User: The target is bacterial small ribosomal subunit protein uS15.

Target sequence: MLDKKKKQQLIQKFKTHANDTGSPEIQIAILTEEIKELTEHLKGHKKDYSSRRGLIRKVSLRKRLLRYLEKENLESFDTIVKRLKIKITKRKEIEDELEPLPTEREETESDKQTTEE

Starting minibinder: SEESKKLAIKIIKFYREFVDFILKFLKENNYEESVIEIVKGMRKAKNDPEDYLNLFDVVEKLAKENKGNEDFKKSLQKYMIKLTDLIIKYEMED

Here is the predicted structure of the unmutated complex.
Amino acid sequence: MLDKKKKQQLIQKFKTHANDTGSPEIQIAILTEEIKELTEHLKGHKKDYSSRRGLIRKVSLRKRLLRYLEKENLESFDTIVKRLKIKITKRKEIEDELEPLPTEREETESDKQTTEE
Amino acid sequence: SEESKKLAIKIIKFYREFVDFILKFLKENNYEESVIEIVKGMRKAKNDPEDYLNLFDVVEKLAKENKGNEDFKKSLQKYMIKLTDLIIKYEMED
């Protein structure tokens, strides 16, 4: 869990206006640091399944906030992804590797979607 | 970014292996078809952390329903660790 001082530093660094304490940009920054801290914790505690699930939950929430920000403010989205070095791998970049054609796998109508995830 | 792409593919392939392991267990233990179809649909998910959370919910429920099956629970744990380790590696690669 982030200490109070580090959380306040992130708020000041990523605020979008003087009184901003909860914008998507701030939340994304806090989640990114929390993901880093939880990752370090897990290096020494591999069987902490609760923390593993918690880390994945934070990654999921961050991705949801990023999708929201991309829709509402593309410039801010591009800026924060670059500043925080967040990985964005679009489905179309990997689709050919995942769908080796002539297979007896089920119909894959949903696999033909090229939406970002 | 080539390394990130390769890792994303590895995660999805391993996720599918995990789902296939669960499907085999469900079929061998005569679970209701409605349950099997839900898990079968999960195999089509792609590179979305929310899909992994949905799988973890299924895993938790199955472990609870099968407390007496220690081998199954250990297998679920091994898959969980490997999948999450891959996801963590992907998130931390620069």

All structures and outcomes here are computed predictions, with no binding measured.

After M92R, does the binder attach to the target better than before?

Reply: No, M92R is predicted to attach about as before. Binder Met92, in helix 4, rests against target Thr39. Arginine gives up that contact and brings its positive charge near target Lys43. Neither change has an evident cost, which suggests that the methionine contributes little. The starting design remains the current lead.

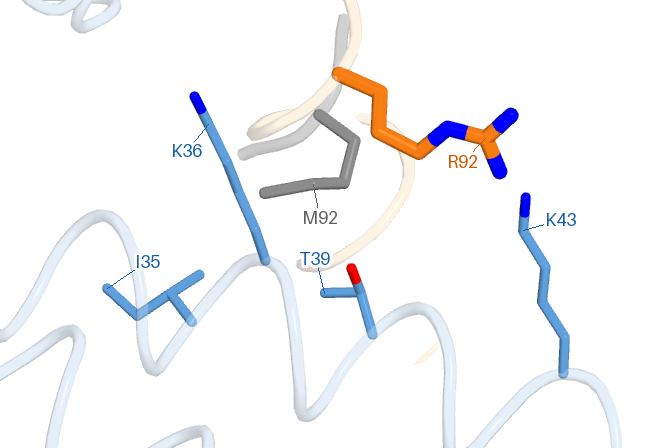
M92R, with the old side chain in gray, the new one in orange, and target Ile35, Lys36, Thr39 and Lys43 in blue. These views use one predicted model apiece and draw its polar contacts as dashes; a bond that most other predictions lack is treated as absent in the text.

User: I only have budget for mutants that improve binding. Does R43E/E91F qualify?

Reply: It doesn't; predicted binding goes down. In binder helix 2, Arg43 sits near the like charge of target Arg105, whereas Glu43 touches target Leu101. In helix 4, Phe91 keeps the glutamate's contact with target Val59 but cannot form its salt bridge to Arg62. That loss may outweigh any relief of repulsion, though the two effects cannot be separated.

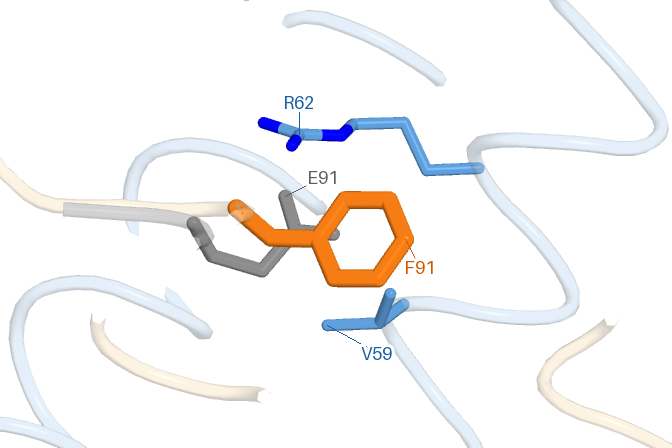
E91F beside target Val59 and Arg62.

User: Following E93A, how does the binder compare with the current lead?

Reply: It is predicted to bind better, and E93A becomes the current lead. Binder residue 93, in the terminal loop, hydrogen-bonds to target Lys87 through its backbone, so alanine keeps the bond. Elsewhere, binder Glu50 gains a salt bridge to target Arg64. The local contact doesn't explain the improvement, which may be indirect.

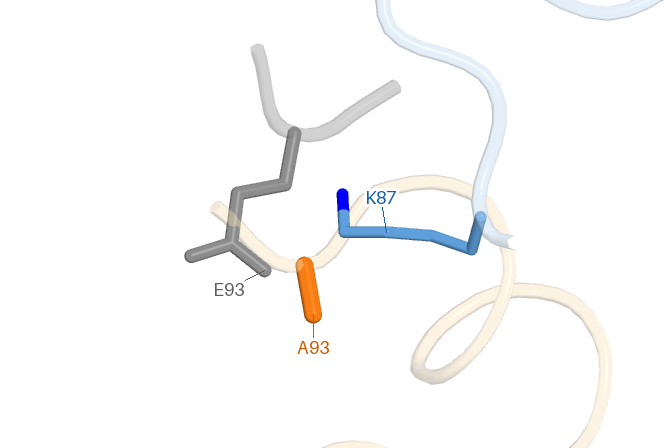
E93A beside target Lys87.

User: Is this binder improved by T84N?

Reply: It appears not; predicted binding worsens sharply. Binder Thr84, in helix 4, hydrogen-bonds to target Arg52 and nestles against both Arg52 and Ile56. With asparagine, the binder cannot be placed reliably on the target, so the new contacts are unknown. Threonine offers a hydroxyl and a methyl group in a compact shape, a combination that probably suits this partly polar, partly greasy spot.

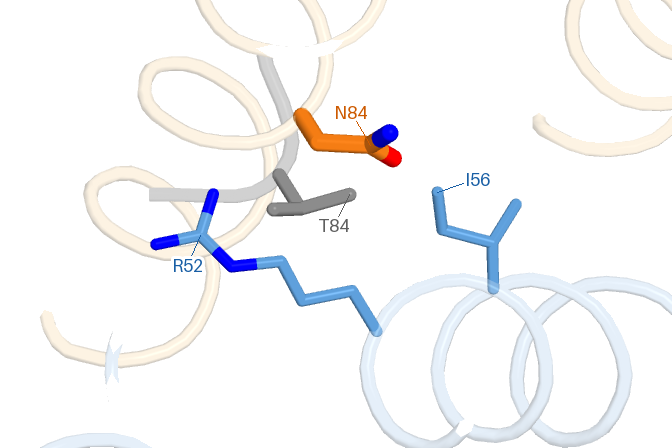
T84N with target Arg52 and Ile56.

User: Does the binder attach better after D94Q?

Reply: No, it is predicted to attach less well. Asp94, the binder's last residue, only grazes target Lys87. Glutamine settles against that lysine, while binder Tyr90 loses its contact with it. A new salt bridge from binder Lys46 to target Glu95 doesn't compensate. Removing a negative charge beside a lysine-rich stretch of the target may be the cost.

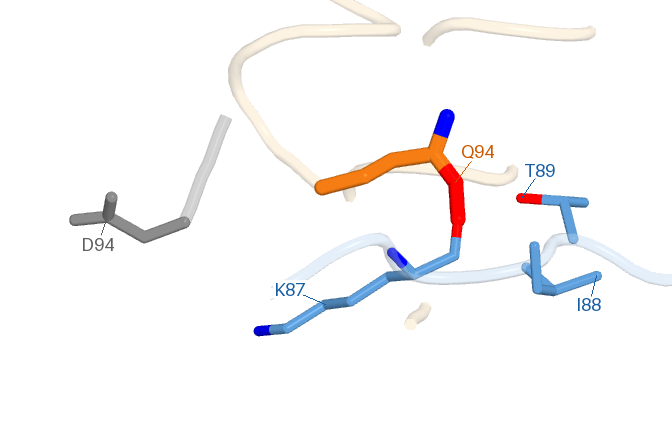
D94Q near target Lys87, Ile88 and Thr89, with the old binder laid onto the new pose.

User: Does K44R/M92N qualify as an improvement?

Reply: It qualifies; predicted binding goes up. Binder Lys44, in helix 2, has no consistent partner, whereas Arg44 lies against target Leu101. Binder Asn92 only brushes target Thr39 and Lys87, and binder Ile88 also loses its contact with Thr39. The added Leu101 contact could help, but neither substitution can be credited alone. Both join E93A in the current lead.

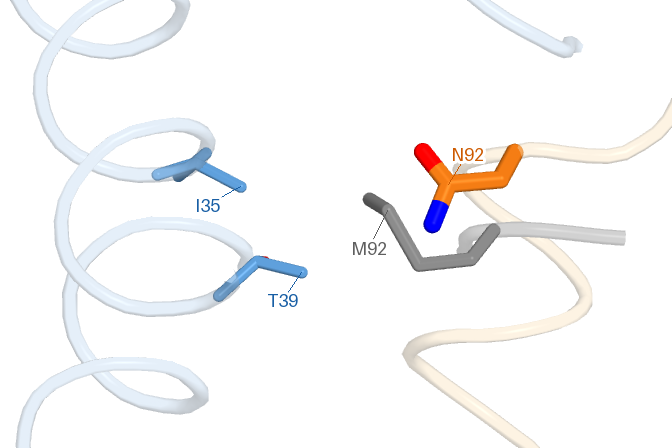
M92N with target Ile35 and Thr39.

User: With D94Q on this new background, how does the binder compare with the current lead?

Reply: It is predicted to bind worse. Binder Asp94 has no stable contact here, and glutamine merely skims target Lys85, Ile86 and Lys87. The backbone hydrogen bond from binder Ala93 to target Lys87 disappears, although binder Ser4 now touches that lysine. A setback on both backgrounds suggests that aspartate helps through its charge or by positioning the tail.

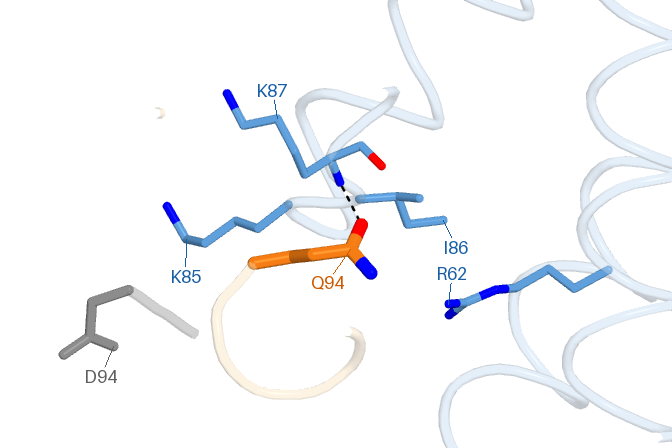
D94Q near target Arg62, Lys85, Ile86 and Lys87, with the old binder laid onto the new pose.

User: Is the binder improved by D85N/D94Q?

Reply: It appears not; modelled binding is far worse. Binder Asp85, in helix 4, forms a salt bridge with target Arg52, which neutral asparagine reduces to a hydrogen bond. Binder Ile81 loses its backbone bond to the same arginine, and Gln94 leans on target Lys85. Since D94Q alone does less harm to this lead, the extra damage probably comes from neutralizing Asp85.

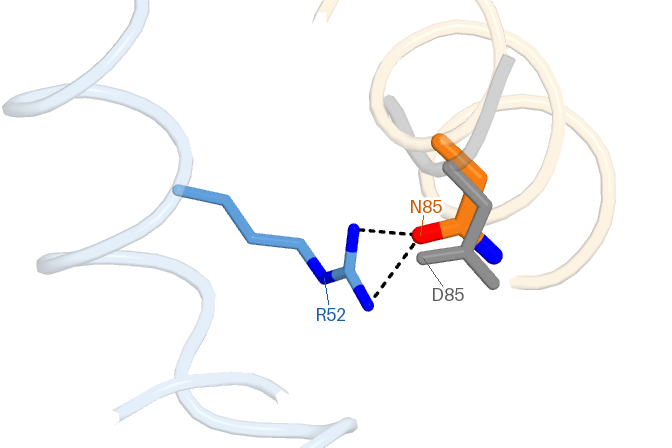
D85N beside target Arg52.

User: After A8F/P49Y/Q77S, is the attachment any better?

Reply: No, it is expected to be weaker. In binder helix 1, Phe8 adds target Ile94 to alanine's contact with Thr89. In helix 3, Pro49 fits against target Val59, Ser60 and Lys63, and tyrosine loses Lys63. In helix 4, Ser77 hydrogen-bonds to target Tyr49, where glutamine lay against it. Losing a compact, rigid proline at the start of a helix may matter, but the cause is not isolated.

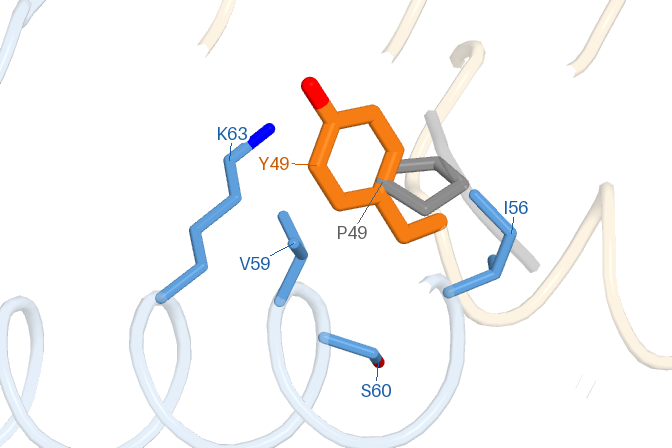
P49Y with target Ile56, Val59, Ser60 and Lys63.

User: Does L53W/I81Y earn a place in my budget?

Reply: It doesn't; computed binding goes down. Binder Leu53, in helix 3, touches target Ile56 and Arg57. Tryptophan loses Ile56 and gains a backbone hydrogen bond with target Ser60. In helix 4, tyrosine at 81 stays with target Arg52 but trades target Tyr49 for Lys46. The salt bridge from binder Asp57 to target Arg53 also goes, suggesting that the larger rings disturb how the helices meet.

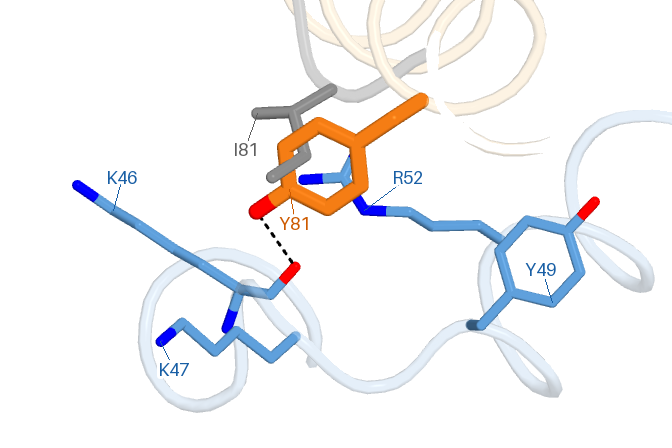
I81Y among target Lys46, Lys47, Tyr49 and Arg52.

User: How does E60N/I81V compare with the current lead?

Reply: It binds worse in the prediction. Binder Glu60, in helix 3, pairs with the positive charge of target Arg53, while asparagine finds no lasting partner. Binder Val81 keeps isoleucine's contacts with target Tyr49 and Arg52. The missing salt bridge is the likelier cause, although the smaller valine could also contribute.

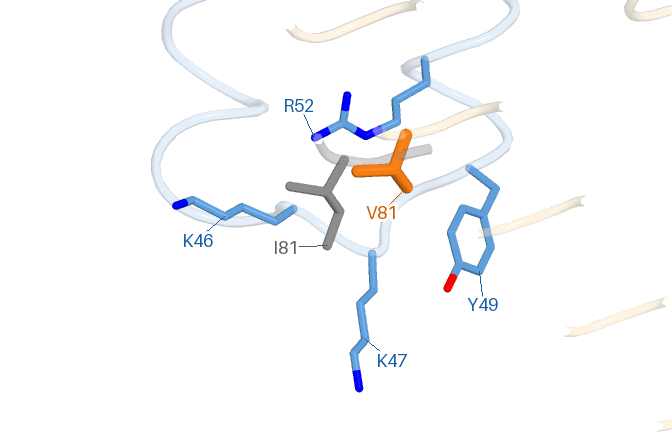
I81V among target Lys46, Lys47, Tyr49 and Arg52.

User: Is the binder improved by I88M?

Reply: It appears not; predicted binding hardly changes. Binder Ile88, in helix 4, sits against target Leu55. The longer, flexible methionine keeps that contact and also reaches target Thr39 and Leu42. Either hydrophobic side chain seems to serve, and touching more residues brings no clear benefit. The current lead keeps Ile88.

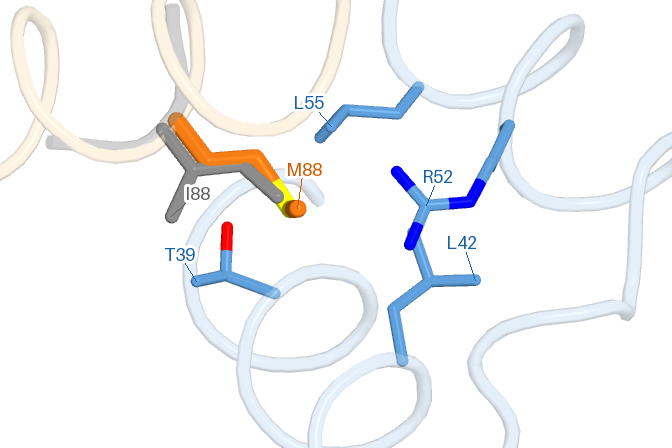
I88M with target Thr39, Leu42, Arg52 and Leu55.

User: Does the binder attach better after A8I/I9M/E50Y?

Reply: No, it is predicted to attach far less well. In binder helix 1, Ile8 adds a contact with target Ile94 and Met9 adds one with target Leu98. In helix 3, however, Glu50's salt bridge to target Arg64 gives way to a tyrosine lying against target Arg67. Nearby, binder Asn47 loses its backbone bond to target Lys63, and binder Pro49 leaves target Val59. Disruption around the start of helix 3 plausibly outweighs the gains, though no single substitution can be blamed.

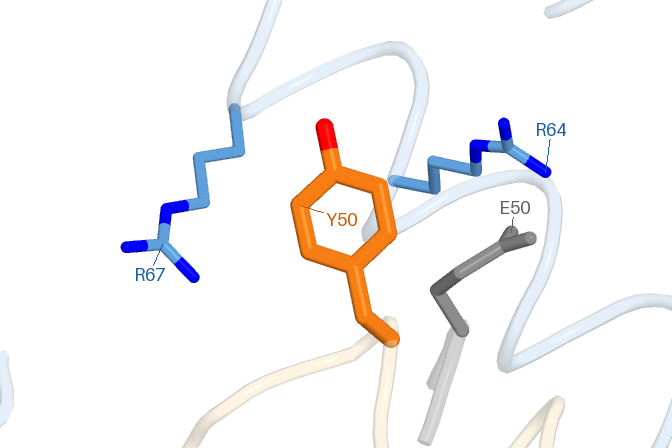
E50Y near target Arg64 and Arg67, with the old binder laid onto the new pose.

User: Does R44K/K46G/N47Y qualify for the budget?

Reply: It qualifies; modelled binding goes up. In the binder loop before helix 3, Tyr47 keeps asparagine's backbone bond to target Lys63 and also nestles among target Arg91, Ile94, Glu95 and Leu98. Gly46 gives up a faint contact with target Arg91, and the restored Lys44 only grazes target Leu101. Binder Lys5 gains a salt bridge to target Glu97.

An aromatic ring covering that partly hydrophobic patch is a plausible reason, perhaps helped by glycine's flexibility, but the substitutions are not tested separately. The current lead now carries K46G/N47Y/M92N/E93A.

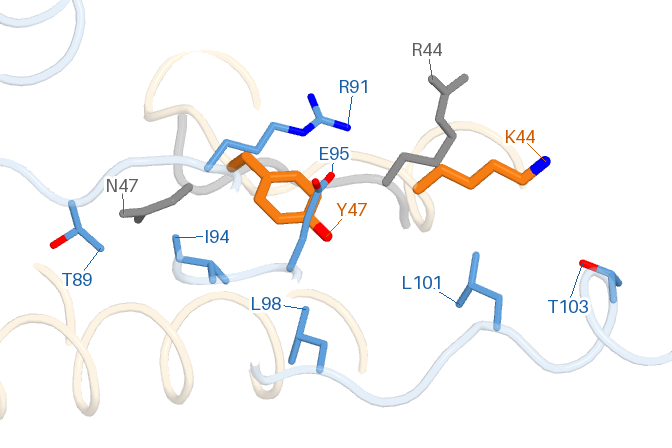
N47Y and R44K with target Arg91, Ile94, Glu95, Leu98 and Leu101.

User: Following R43M, how does the binder compare with the current lead?

Reply: It is predicted to bind comparably. Arginine and methionine at binder position 43 both make only glancing contact with target Leu101, though binder Arg16 now rests on that leucine. Position 43 seems too peripheral for this swap to matter, and Arg43 stays.

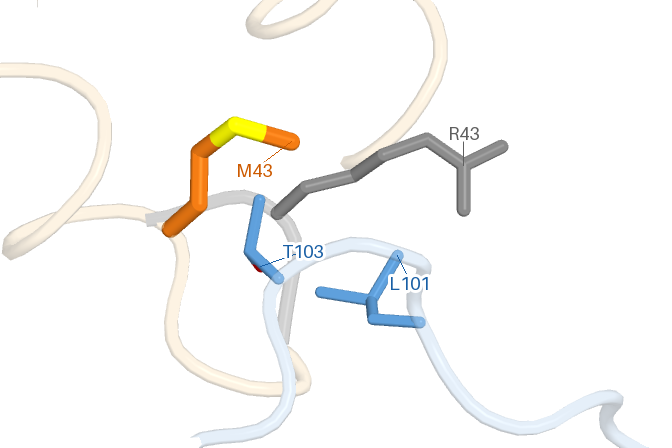
R43M near target Leu101 and Thr103.

User: Is this binder improved by L53F/Y90E?

Reply: It appears not; predicted binding worsens. Binder Tyr90, in helix 4, lies along target Lys87 and Thr89 and hydrogen-bonds to that threonine's backbone and side chain. Glutamate retains only a slight touch on Thr89. Binder Phe53 keeps target Arg57 but exchanges Ile56 for Arg53, so, like tryptophan, it misses a hydrophobic contact that leucine makes. Either substitution could be responsible.

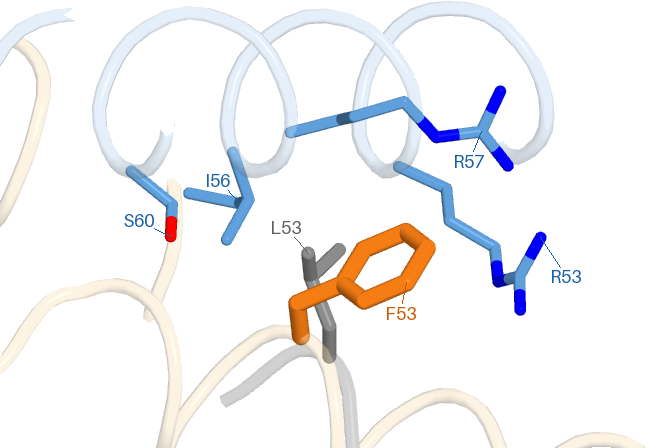
L53F with target Arg53, Ile56, Arg57 and Ser60.

User: After Q77L, does the binder attach better than before?

Reply: No, it is expected to attach about as before. Glutamine and leucine at binder position 77 both lean against target Tyr49, and binder Met80 picks up a contact with target Arg53. The tyrosine ring seems to accept either similarly sized neighbor, so the current lead keeps Gln77.

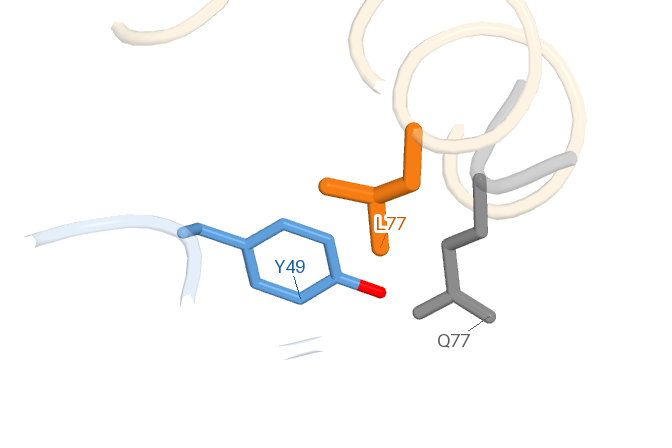
Q77L beside target Tyr49.

User: Does E91W qualify as an improvement?

Reply: It doesn't; predicted binding falls steeply. Binder Glu91 makes a salt bridge with target Arg62 and a backbone hydrogen bond to target Lys87. Tryptophan loses both and rests on target Val59, while neighboring binder Tyr90 loses much of its hold on target Lys87 and Thr89. Together with the mutant containing E91F, this suggests that an aromatic ring cannot replace the charge pair anchoring this end of helix 4.

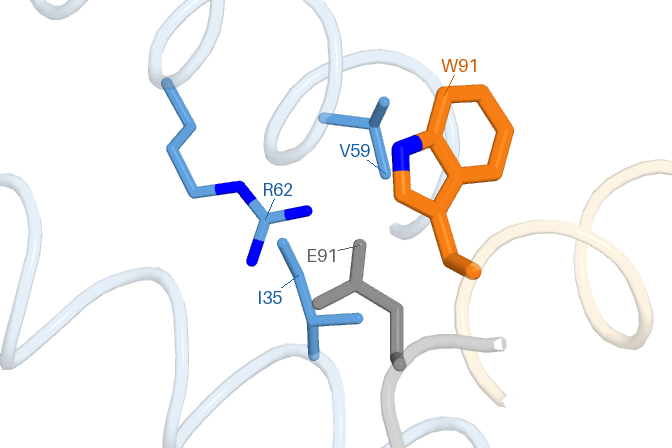
E91W with target Ile35, Val59 and Arg62.

User: How does K13Q compare with the current lead?

Reply: It binds comparably in the prediction. Binder Lys13, in helix 1, touches target Leu98, and glutamine does the same, so the contact probably depends on the carbon chain more than the charge. Binder Phe56 loses contact with target Arg53 at no evident cost. The substitution is not carried forward.

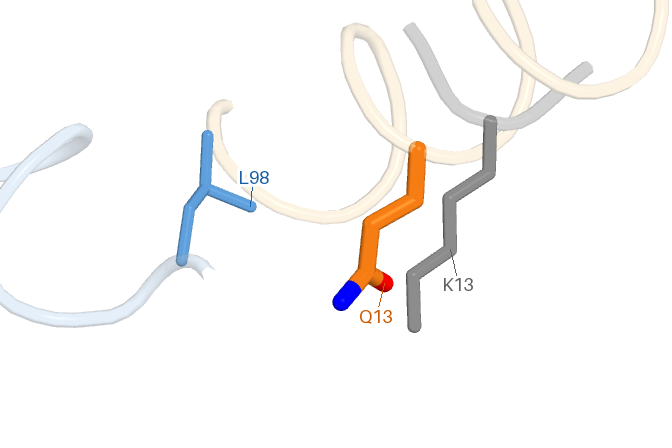
K13Q beside target Leu98.

User: Which design is best overall?

Reply: The one carrying K46G/N47Y/M92N/E93A. It is predicted to bind far better than the starting design, and its interface is modelled with confidence.

Final sequence: SEESKKLAIKIIKFYREFVDFILKFLKENNYEESVIEIVKGMRKAGYDPEDYLNLFDVVEKLAKENKGNEDFKKSLQKYMIKLTDLIIKYENAD

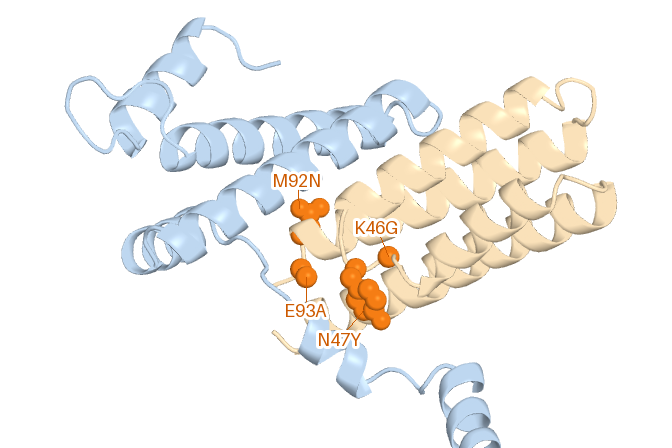
The whole final complex, with the target in pale blue, the binder in pale orange and the side chains that differ from the start as orange spheres.

User: What does this target want from a binder?

Reply: The predictions favor acidic side chains facing the target's arginines. The best support is for binder Glu91 with target Arg62 and binder Asp85 with target Arg52. Combined mutants also point to binder Glu50 facing target Arg64, and binder Asp57 and Glu60 near target Arg53.

Between those charges, they favor a compact fit: binder Thr84 against target Arg52 and Ile56, with Pro49, Leu53 and Ile81 retained on the binder's helices. Aromatic rings suit two sites, with binder Tyr90 along target Lys87 and Thr89, and binder Tyr47, next to Gly46, against target Ile94 and Leu98. At the binder's tail, they favor a small Ala93 and an acidic Asp94. Binder positions 13, 43, 77 and 88 accept the single substitutions tried without predicted gain.

They argue against removing the acids that form salt bridges, replacing Thr84 with asparagine and, less certainly, putting large rings at binder positions 49, 53 and 81. Extra hydrophobic contact is not predicted to make up for a lost charge pair.